# Mutating a helical minibinder against a cyanobacterial M15A peptidase domain

The target was a peptidase M15A C-terminal domain-containing protein from Cyanophyceae, and the binder was a 68-residue miniprotein.

Target sequence, possibly one domain of the full protein: MIPNGHFSWGEATKDGQRIPANKDISQNIIKVAMALEDVREFLGNKPIKIHSWYRPPSINRAVRGASHSRHLVGDAVDFSISGICPLSVYDRLTPWWKGGLGRSPNFTHLDLRGTRARWNY

Starting binder: MSKKEYFKKLMKKDKLLNKLYKKYDKKLSKSQRRKLKFEYYTELLEKSVELDMSEEEVEKLFKEVIKQ

The two are predicted to dock like this:
């Protein structure tokens, strides 16, 4: 994935079980990886755990994801950061991140939508 | 080409590009490293897959990109 980066195609695709449906999804996965590198640097270079990234339609339905979820196109990621409570991650990213952020006690959702969006799970 | 075959090639070229980045890392400025990561990586990856480029062809293209 990103050279000298901290994220892999395995993390984005569940070790190839979730093959990107097209090139646009693969591009979005890379853009999310770039955003995660920026997040990692912004928050002190602590390890990031990927909870969910690319979700094909069947997976998105199984987790009761929204029908227009950005995970369906690889444009979103649910993650947590070692040593930082997910609620604190959300609070620290909120003034900085220009796209979507979702708040949960178990993870932070980040996506690349063109407008600022904030919500609670 | 099937999405499975495409993804297999993508991962192969991704590994090759990361190897080249490591090989040339000492010759890269901080600015060149950032450009390679954020401006050129996607284009290099997709072009190398789409054209089924040899390792030598990919390295030549990589060198041209880091000159920019």
């Amino acid at each position: 994935m990103i050279p000298n980066g901290h994220f892999s195609w395995g993390e984005a695709t569940k070790d190839g079980q979730r093959i990107p449906a097209n090139k646009d999804i693969s591009q979005n996965i890379i853009k999310v990886a770039m955003a995660l590198e920026d997040v990692r640097e912004f928050l002190g270079n602590k390890p990031i755990k990927i909870h969910s990234w690319y979700r094909p339609p069947s997976i998105n339905r199984a987790v009761r994801g929204a029908s227009h979820s950005r995970h369906l196109v690889g444009d979103a990621v649910d993650f947590s950061i070692s040593g930082i409570c997910p609620l604190s991650v959300y609070d620290r990213l909120t003034p900085w991140w220009k796209g979507g952020l979702g708040r949960s006690p178990n993870f932070t959702h980040l996506d690349l939508r063109g407008t600022r969006a904030r919500w609670n799970y | 080409m099937s999405k499975k075959e495409y993804f297999k090639k993508l991962m192969k070229k991704d590994k090759l590009l990361n190897k080249l980045y490591k090989k040339y890392d000492k010759k890269l400025s901080k600015s060149q490293r950032r450009k390679l990561k954020f401006e050129y990586y996607t284009e290099l990856l997709e072009k190398s897959v789409e054209l089924d480029m040899s390792e030598e062809e990919v390295e030549k293209l990589f060198k041209e990109v880091i000159k920019q």

All structures and binding outcomes here were predicted by a model, and none was measured in an experiment.

The site lay near the start of the target chain. From the binder's first helix, Phe7, Leu10, Met11 and Asp14 gathered around the target's Trp9, with Phe7 also reaching target Thr13, Ile19 and Pro20. Binder Asp14, Asn18 and Tyr41 hydrogen-bonded to the backbone of target Met1. The binder's second helix ran across target Ile2, Pro3, Gln27, Ile30 and Met34.

Each mutant was made from, and compared with, the best design so far, called the incumbent.

## T42I

Replacing Thr42 in the binder's second helix with isoleucine sent computed binding sharply down. Threonine had only grazed the target's Ile30 and Met34. A larger, oilier side chain would seem to suit such neighbours, but the mutant could not be placed on the target with confidence, leaving no contacts to explain the drop.

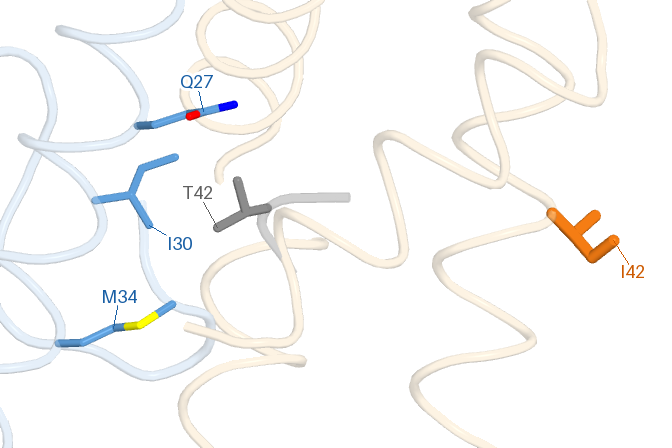
T42I overlaid on the earlier pose, with the old side chain in gray, the new one in orange, and target Gln27, Ile30 and Met34 in blue. Each close-up shows one of several predicted models, with close polar atoms joined by dashes; the discussion ignores those that don't recur across predictions.

## N18I+E46N

With one mutation in each helix, N18I+E46N scored far below the starting design. Asn18 had bonded to the target's Met1 backbone and touched its Pro3, while Glu46 had hydrogen-bonded to target Gln27. Isoleucine's side chain cannot form hydrogen bonds, and asparagine has less reach than glutamate. Either could have mattered, but the mutant's pose was too uncertain to tell.

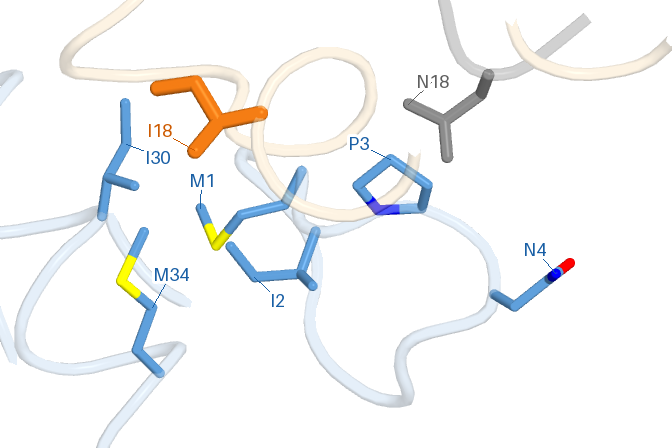
N18I overlaid on the earlier pose, near target Met1, Ile2, Pro3 and Asn4.

## K13A

Predicted affinity was higher when Lys13 in the first helix became alanine. Neither residue made steady contact with the target. Elsewhere, binder Tyr41 gained a hydrogen bond to target Trp9, and Asp14 lost its bond to target Met1. The benefit was probably indirect, perhaps reflecting alanine's preference for helices. K13A became the incumbent.

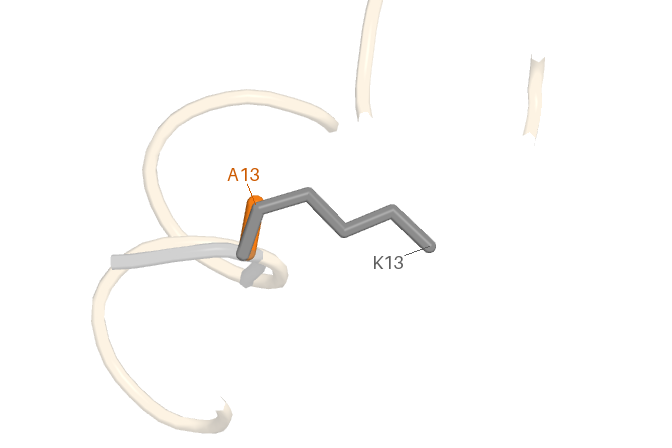
K13A, with no target residue close enough to be drawn.

## L10I+L36I

Changing Leu10 and Leu36 to isoleucine made the modelled interaction weaker. Position 10 still rested against target Trp9, while position 36, previously clear of the target, now brushed its Pro3. These contacts offered little explanation. Isoleucine branches closer to the backbone than leucine and is somewhat less comfortable in a helix, a possible cost at either position.

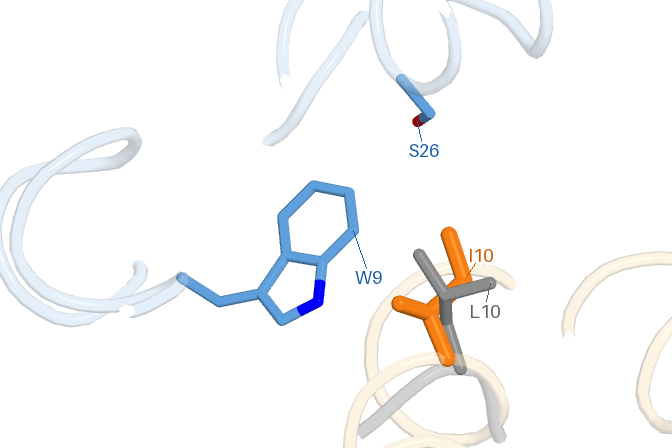
L10I beside target Trp9 and Ser26.

## D14S+K37N

Computed binding fell steeply with D14S+K37N. Serine hydrogen-bonded to target Trp9 where aspartate had simply leaned against it, and position 37 in the second helix traded target Ile2 for Met34. Binder Tyr41 also lost its packing against target Met1 and its bond to Trp9. The new hydrogen bond apparently did not make up for the rearrangement, though neither mutation could be blamed alone.

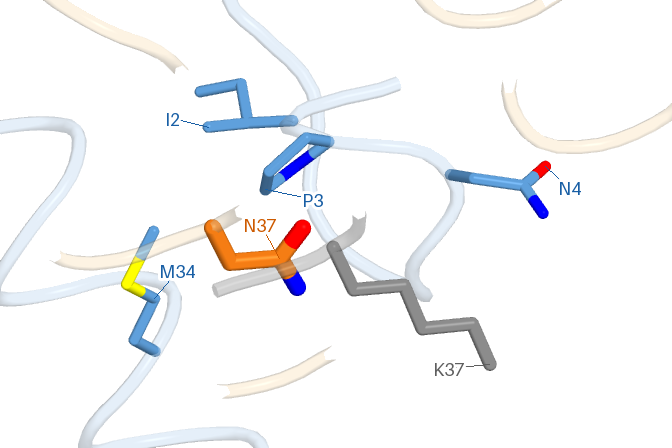
K37N with target Ile2, Pro3, Asn4 and Met34.

## D14Y

Tyrosine in place of Asp14 left predicted affinity far lower. Aspartate had sat against the target's Trp9, and the mutant had no reliable bound position. A bulky ring may be hard to fit between target Met1 and Trp9, and it also removes a negative charge.

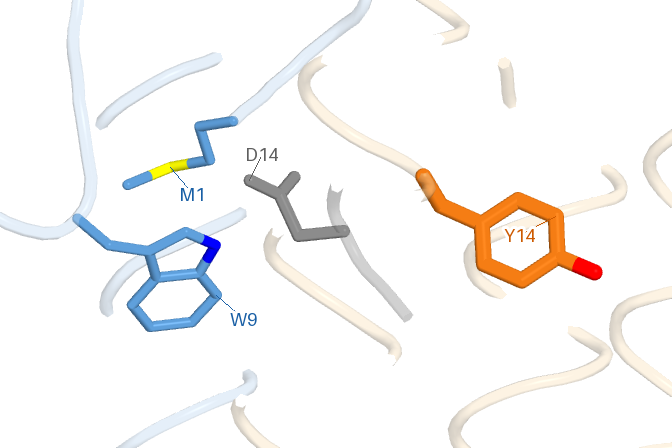
D14Y overlaid on the earlier pose, beside target Met1 and Trp9.

## F7Y

Adding a hydroxyl to the first helix's Phe7, through F7Y, left computed binding about the same. Tyrosine kept the contacts with target Thr13, Ile19 and Pro20, hydrogen-bonded to Thr13 and reached Gly16, but it gave up target Trp9. The gains and losses may have roughly cancelled, and K13A remained the incumbent.

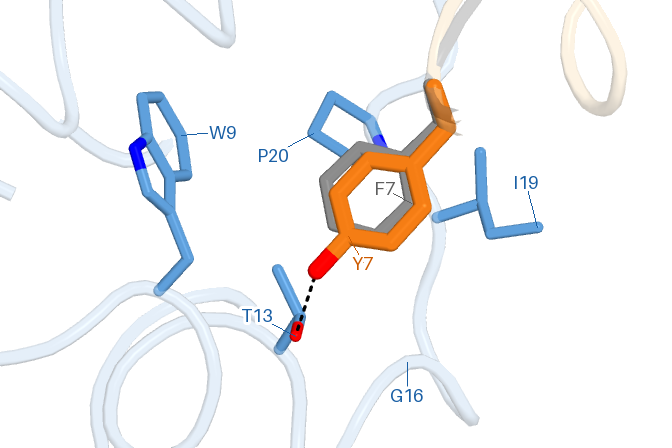
F7Y among target Trp9, Thr13, Gly16, Ile19 and Pro20.

## D14N

The D14N mutant scored below the incumbent. Asparagine lay against target Met1, whereas aspartate had touched Trp9. The two side chains are nearly the same size, so the result suggested that aspartate's charge or hydrogen-bonding pattern mattered here. That would also fit the serine and tyrosine mutants.

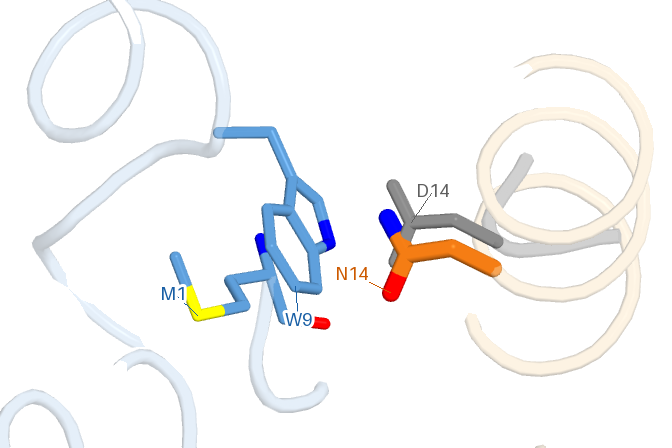
D14N next to target Met1 and Trp9.

## D25E+T42I

Pairing D25E in the first helix with T42I in the second made the modelled interaction much stronger. Asp25 had made no steady contact, but glutamate, one carbon longer, reached target Asn4 with a hydrogen bond. Where Thr42 had skimmed the surface, Ile42 settled against target Gln27, Ile30, Lys31 and Met34, whose hydrocarbon portions suit a nonpolar side chain. Binder Asp14 also gained hydrogen bonds to the target's Met1 backbone and Trp9.

T42I alone had scored far below the starting design, so its effect seemed to depend on D25E, K13A or both. D25E was never tried alone, and the credit could not be divided. The incumbent now carried K13A+D25E+T42I.

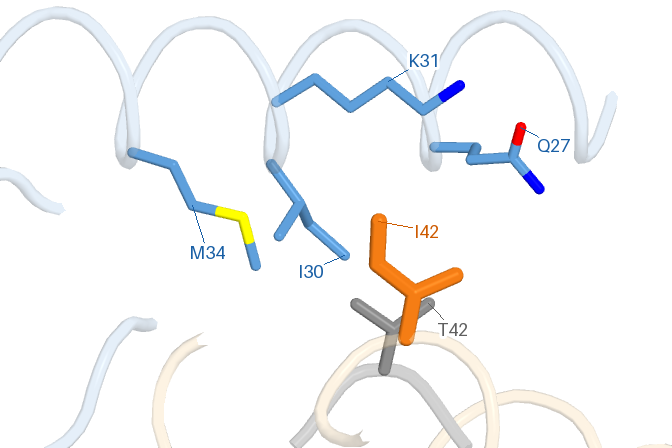
T42I with target Gln27, Ile30, Lys31 and Met34.

## F38G

Predicted affinity was much lower after Phe38 in the second helix became glycine. The ring had covered target Ile2 and Met34, whereas glycine made only faint contact with Pro3 and Met34. Lost hydrophobic packing was a likely cause, possibly compounded by glycine's tendency to loosen a helix.

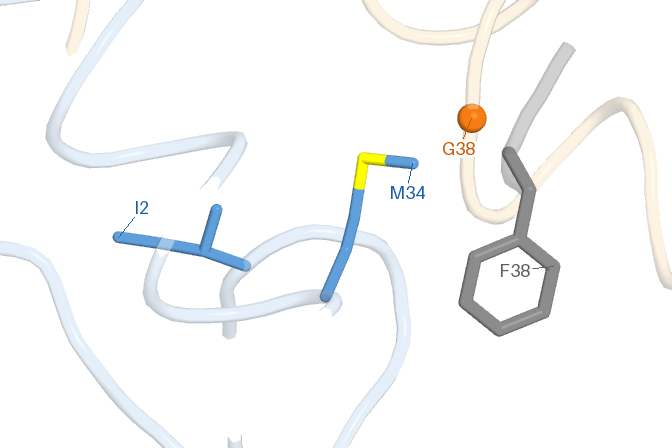
F38G beside target Ile2 and Met34.

## F7Y+D14N

Computed binding went down when F7Y and D14N were combined. Tyr7 again exchanged target Trp9 for a Thr13 hydrogen bond and contact with Gly16. Asn14 touched target Met1 but lacked aspartate's bonds to Met1 and Trp9. A new salt bridge between binder Arg34 and target Asp38 apparently did not compensate.

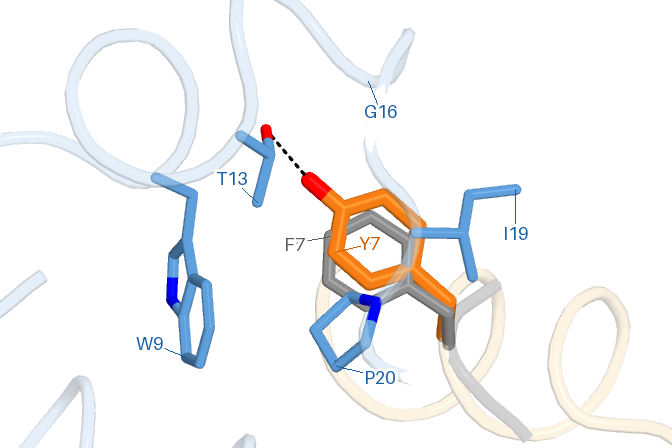
F7Y, from F7Y+D14N, with target Trp9, Thr13, Gly16, Ile19 and Pro20.

## F7Y on the K13A+D25E+T42I background

Made alone in this incumbent, F7Y weakened the modelled interaction. Tyrosine made the same trade as before, but now binder Asp14 lost its bonds to target Met1 and Trp9, and Glu25 lost its bond to target Asn4. The earlier incumbent had lacked those bonds, which may explain why the same mutation had been neutral there.

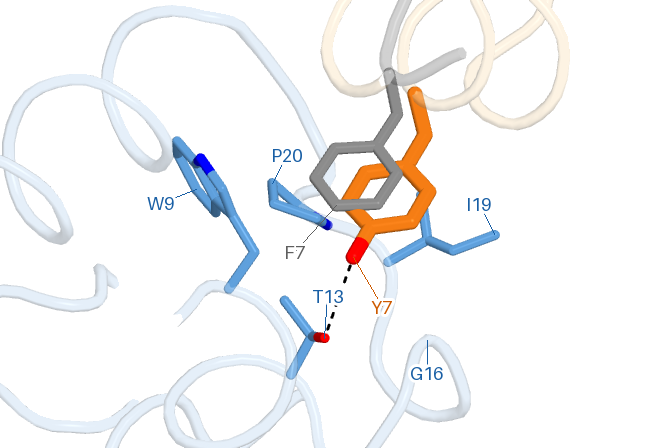
F7Y surrounded by target Trp9, Thr13, Gly16, Ile19 and Pro20.

## D14N+Y40G

The double mutant D14N+Y40G scored far below the incumbent. Asn14 rested against target Trp9 without either of aspartate's hydrogen bonds. Position 40 had no steady target contact before or after, yet nearby Phe38 lost its hold on target Ile2. Glycine may have unsettled the second helix, adding to the cost already seen for asparagine.

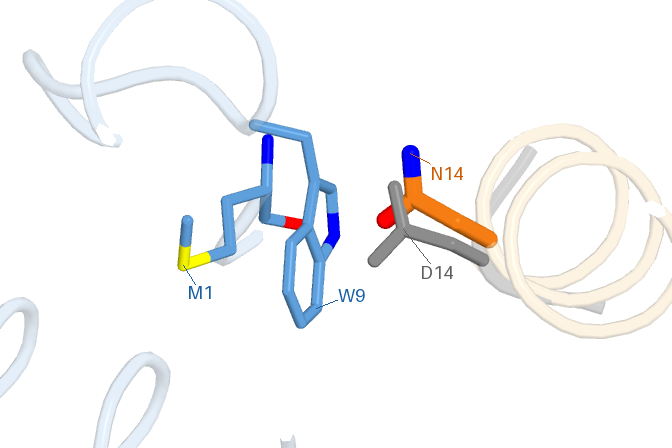
D14N, from D14N+Y40G, beside target Met1 and Trp9.

## F7Y+L10I

The modelled interaction got much weaker with F7Y+L10I, two mutations a helical turn apart. Ile10 stayed against target Trp9, but Tyr7 let go of it while bonding to Thr13. Binder Asp14 and Glu25 lost their respective bonds to target Trp9 and Asn4. Altering two neighbours of the same tryptophan may have compounded the cost.

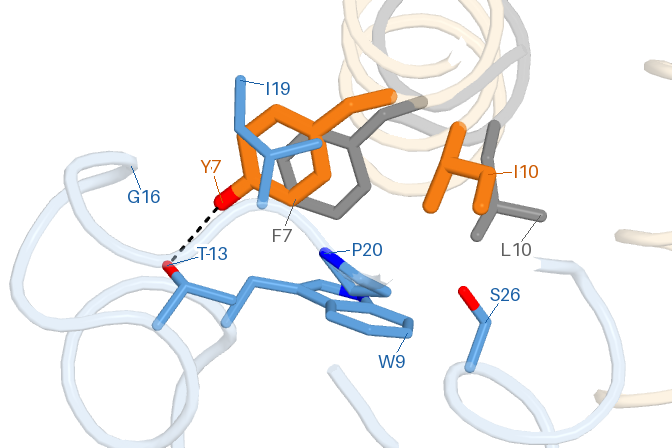
F7Y and L10I with target Trp9, Thr13, Gly16, Ile19, Pro20 and Ser26.

## L10I

On its own, L10I gave lower predicted affinity. Isoleucine touched target Trp9 as leucine had, but binder Asp14 lost its hydrogen bond to that ring. Every mutant containing Ile10 had scored below its incumbent, suggesting that side-chain shape mattered here as well as hydrophobicity.

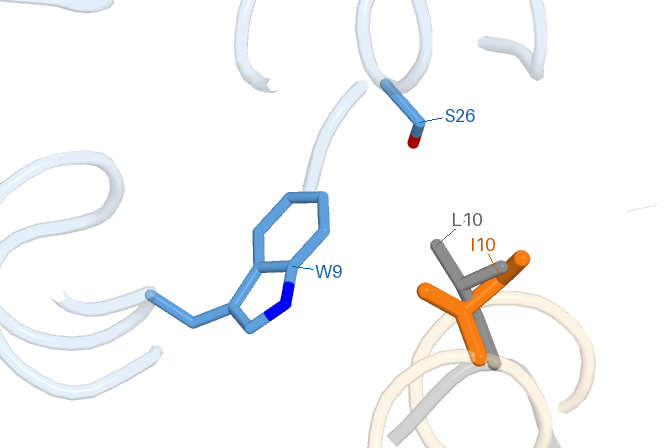
L10I near target Trp9 and Ser26.

## L17I

Swapping Leu17 in the first helix for isoleucine brought computed binding down. Leucine had made no steady target contact, and isoleucine only just reached target Pro3. Meanwhile, the hydrogen bonds from binder Asp14 to target Trp9 and from binder Glu25 to target Asn4 disappeared. The altered branching may have nudged the helix enough to disturb them.

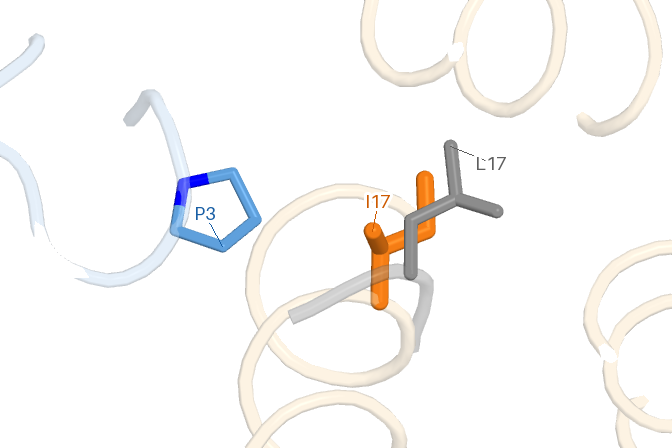
L17I beside target Pro3.

## F38Y+Y41F

Exchanging two aromatic residues of the second helix, in F38Y+Y41F, left predicted affinity essentially unchanged. Tyr38 covered target Ile2 and Met34 as phenylalanine had. Phe41 lacked tyrosine's bond to the target's Met1 backbone, but still touched Met1 and Pro3 and added Ile30. The rings seemed to matter more than the hydroxyl, although opposing effects could have cancelled. Neither mutation was kept.

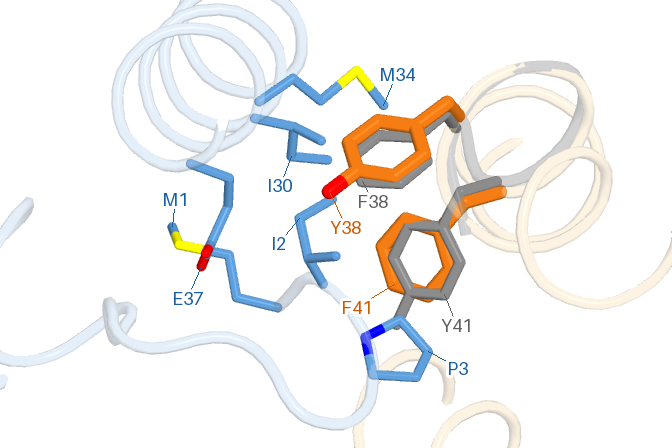
Y41F and F38Y with target Met1, Ile2, Pro3, Ile30, Met34 and Glu37.

## The final design: K13A+D25E+T42I

The best design carried K13A+D25E+T42I. It scored far above the start, and its interface was predicted with confidence.

Final binder: MSKKEYFKKLMKADKLLNKLYKKYEKKLSKSQRRKLKFEYYIELLEKSVELDMSEEEVEKLFKEVIKQ

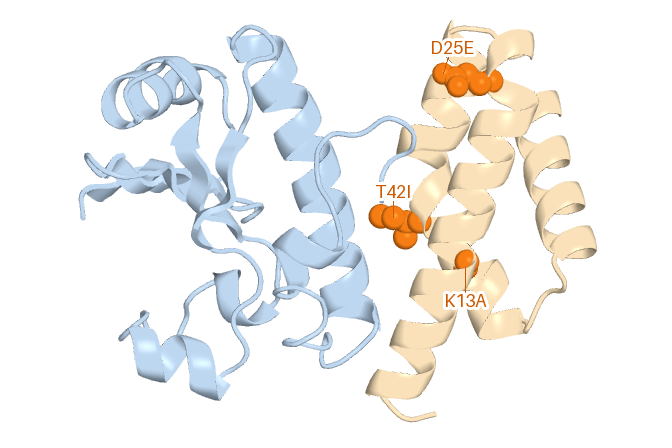
The whole final complex, with the target in pale blue, the binder in pale orange, and side chains that differ from the start as orange spheres.

## What this target wants from a binder

On the binder's first helix, the predictions favored a hydrophobic cluster around target Trp9, made of phenylalanine at 7, leucine at 10 and the never-varied Met11. Polar side chains continued the interface. Aspartate at 14 linked the target's Trp9 and Met1 backbone, Asn18 bonded to that same backbone, and glutamate at 25 reached target Asn4.

On the second helix, they favored aromatic rings at 38 and 41 over target Met1, Ile2, Pro3 and Met34. Isoleucine at 42 covered the patch around target Ile30, but was favored only in the company of Ala13 and Glu25. In the final model, binder Glu46 also hydrogen-bonded to target Gln27, and Glu50 formed a salt bridge with target Lys23.

The predictions argued against replacing Asp14, even with asparagine, against isoleucine at 10 or 17, and against glycine at 38 and probably 40. Tyrosine at 7 was neutral at best, as its new hydrogen bond always came with the loss of its contact with target Trp9.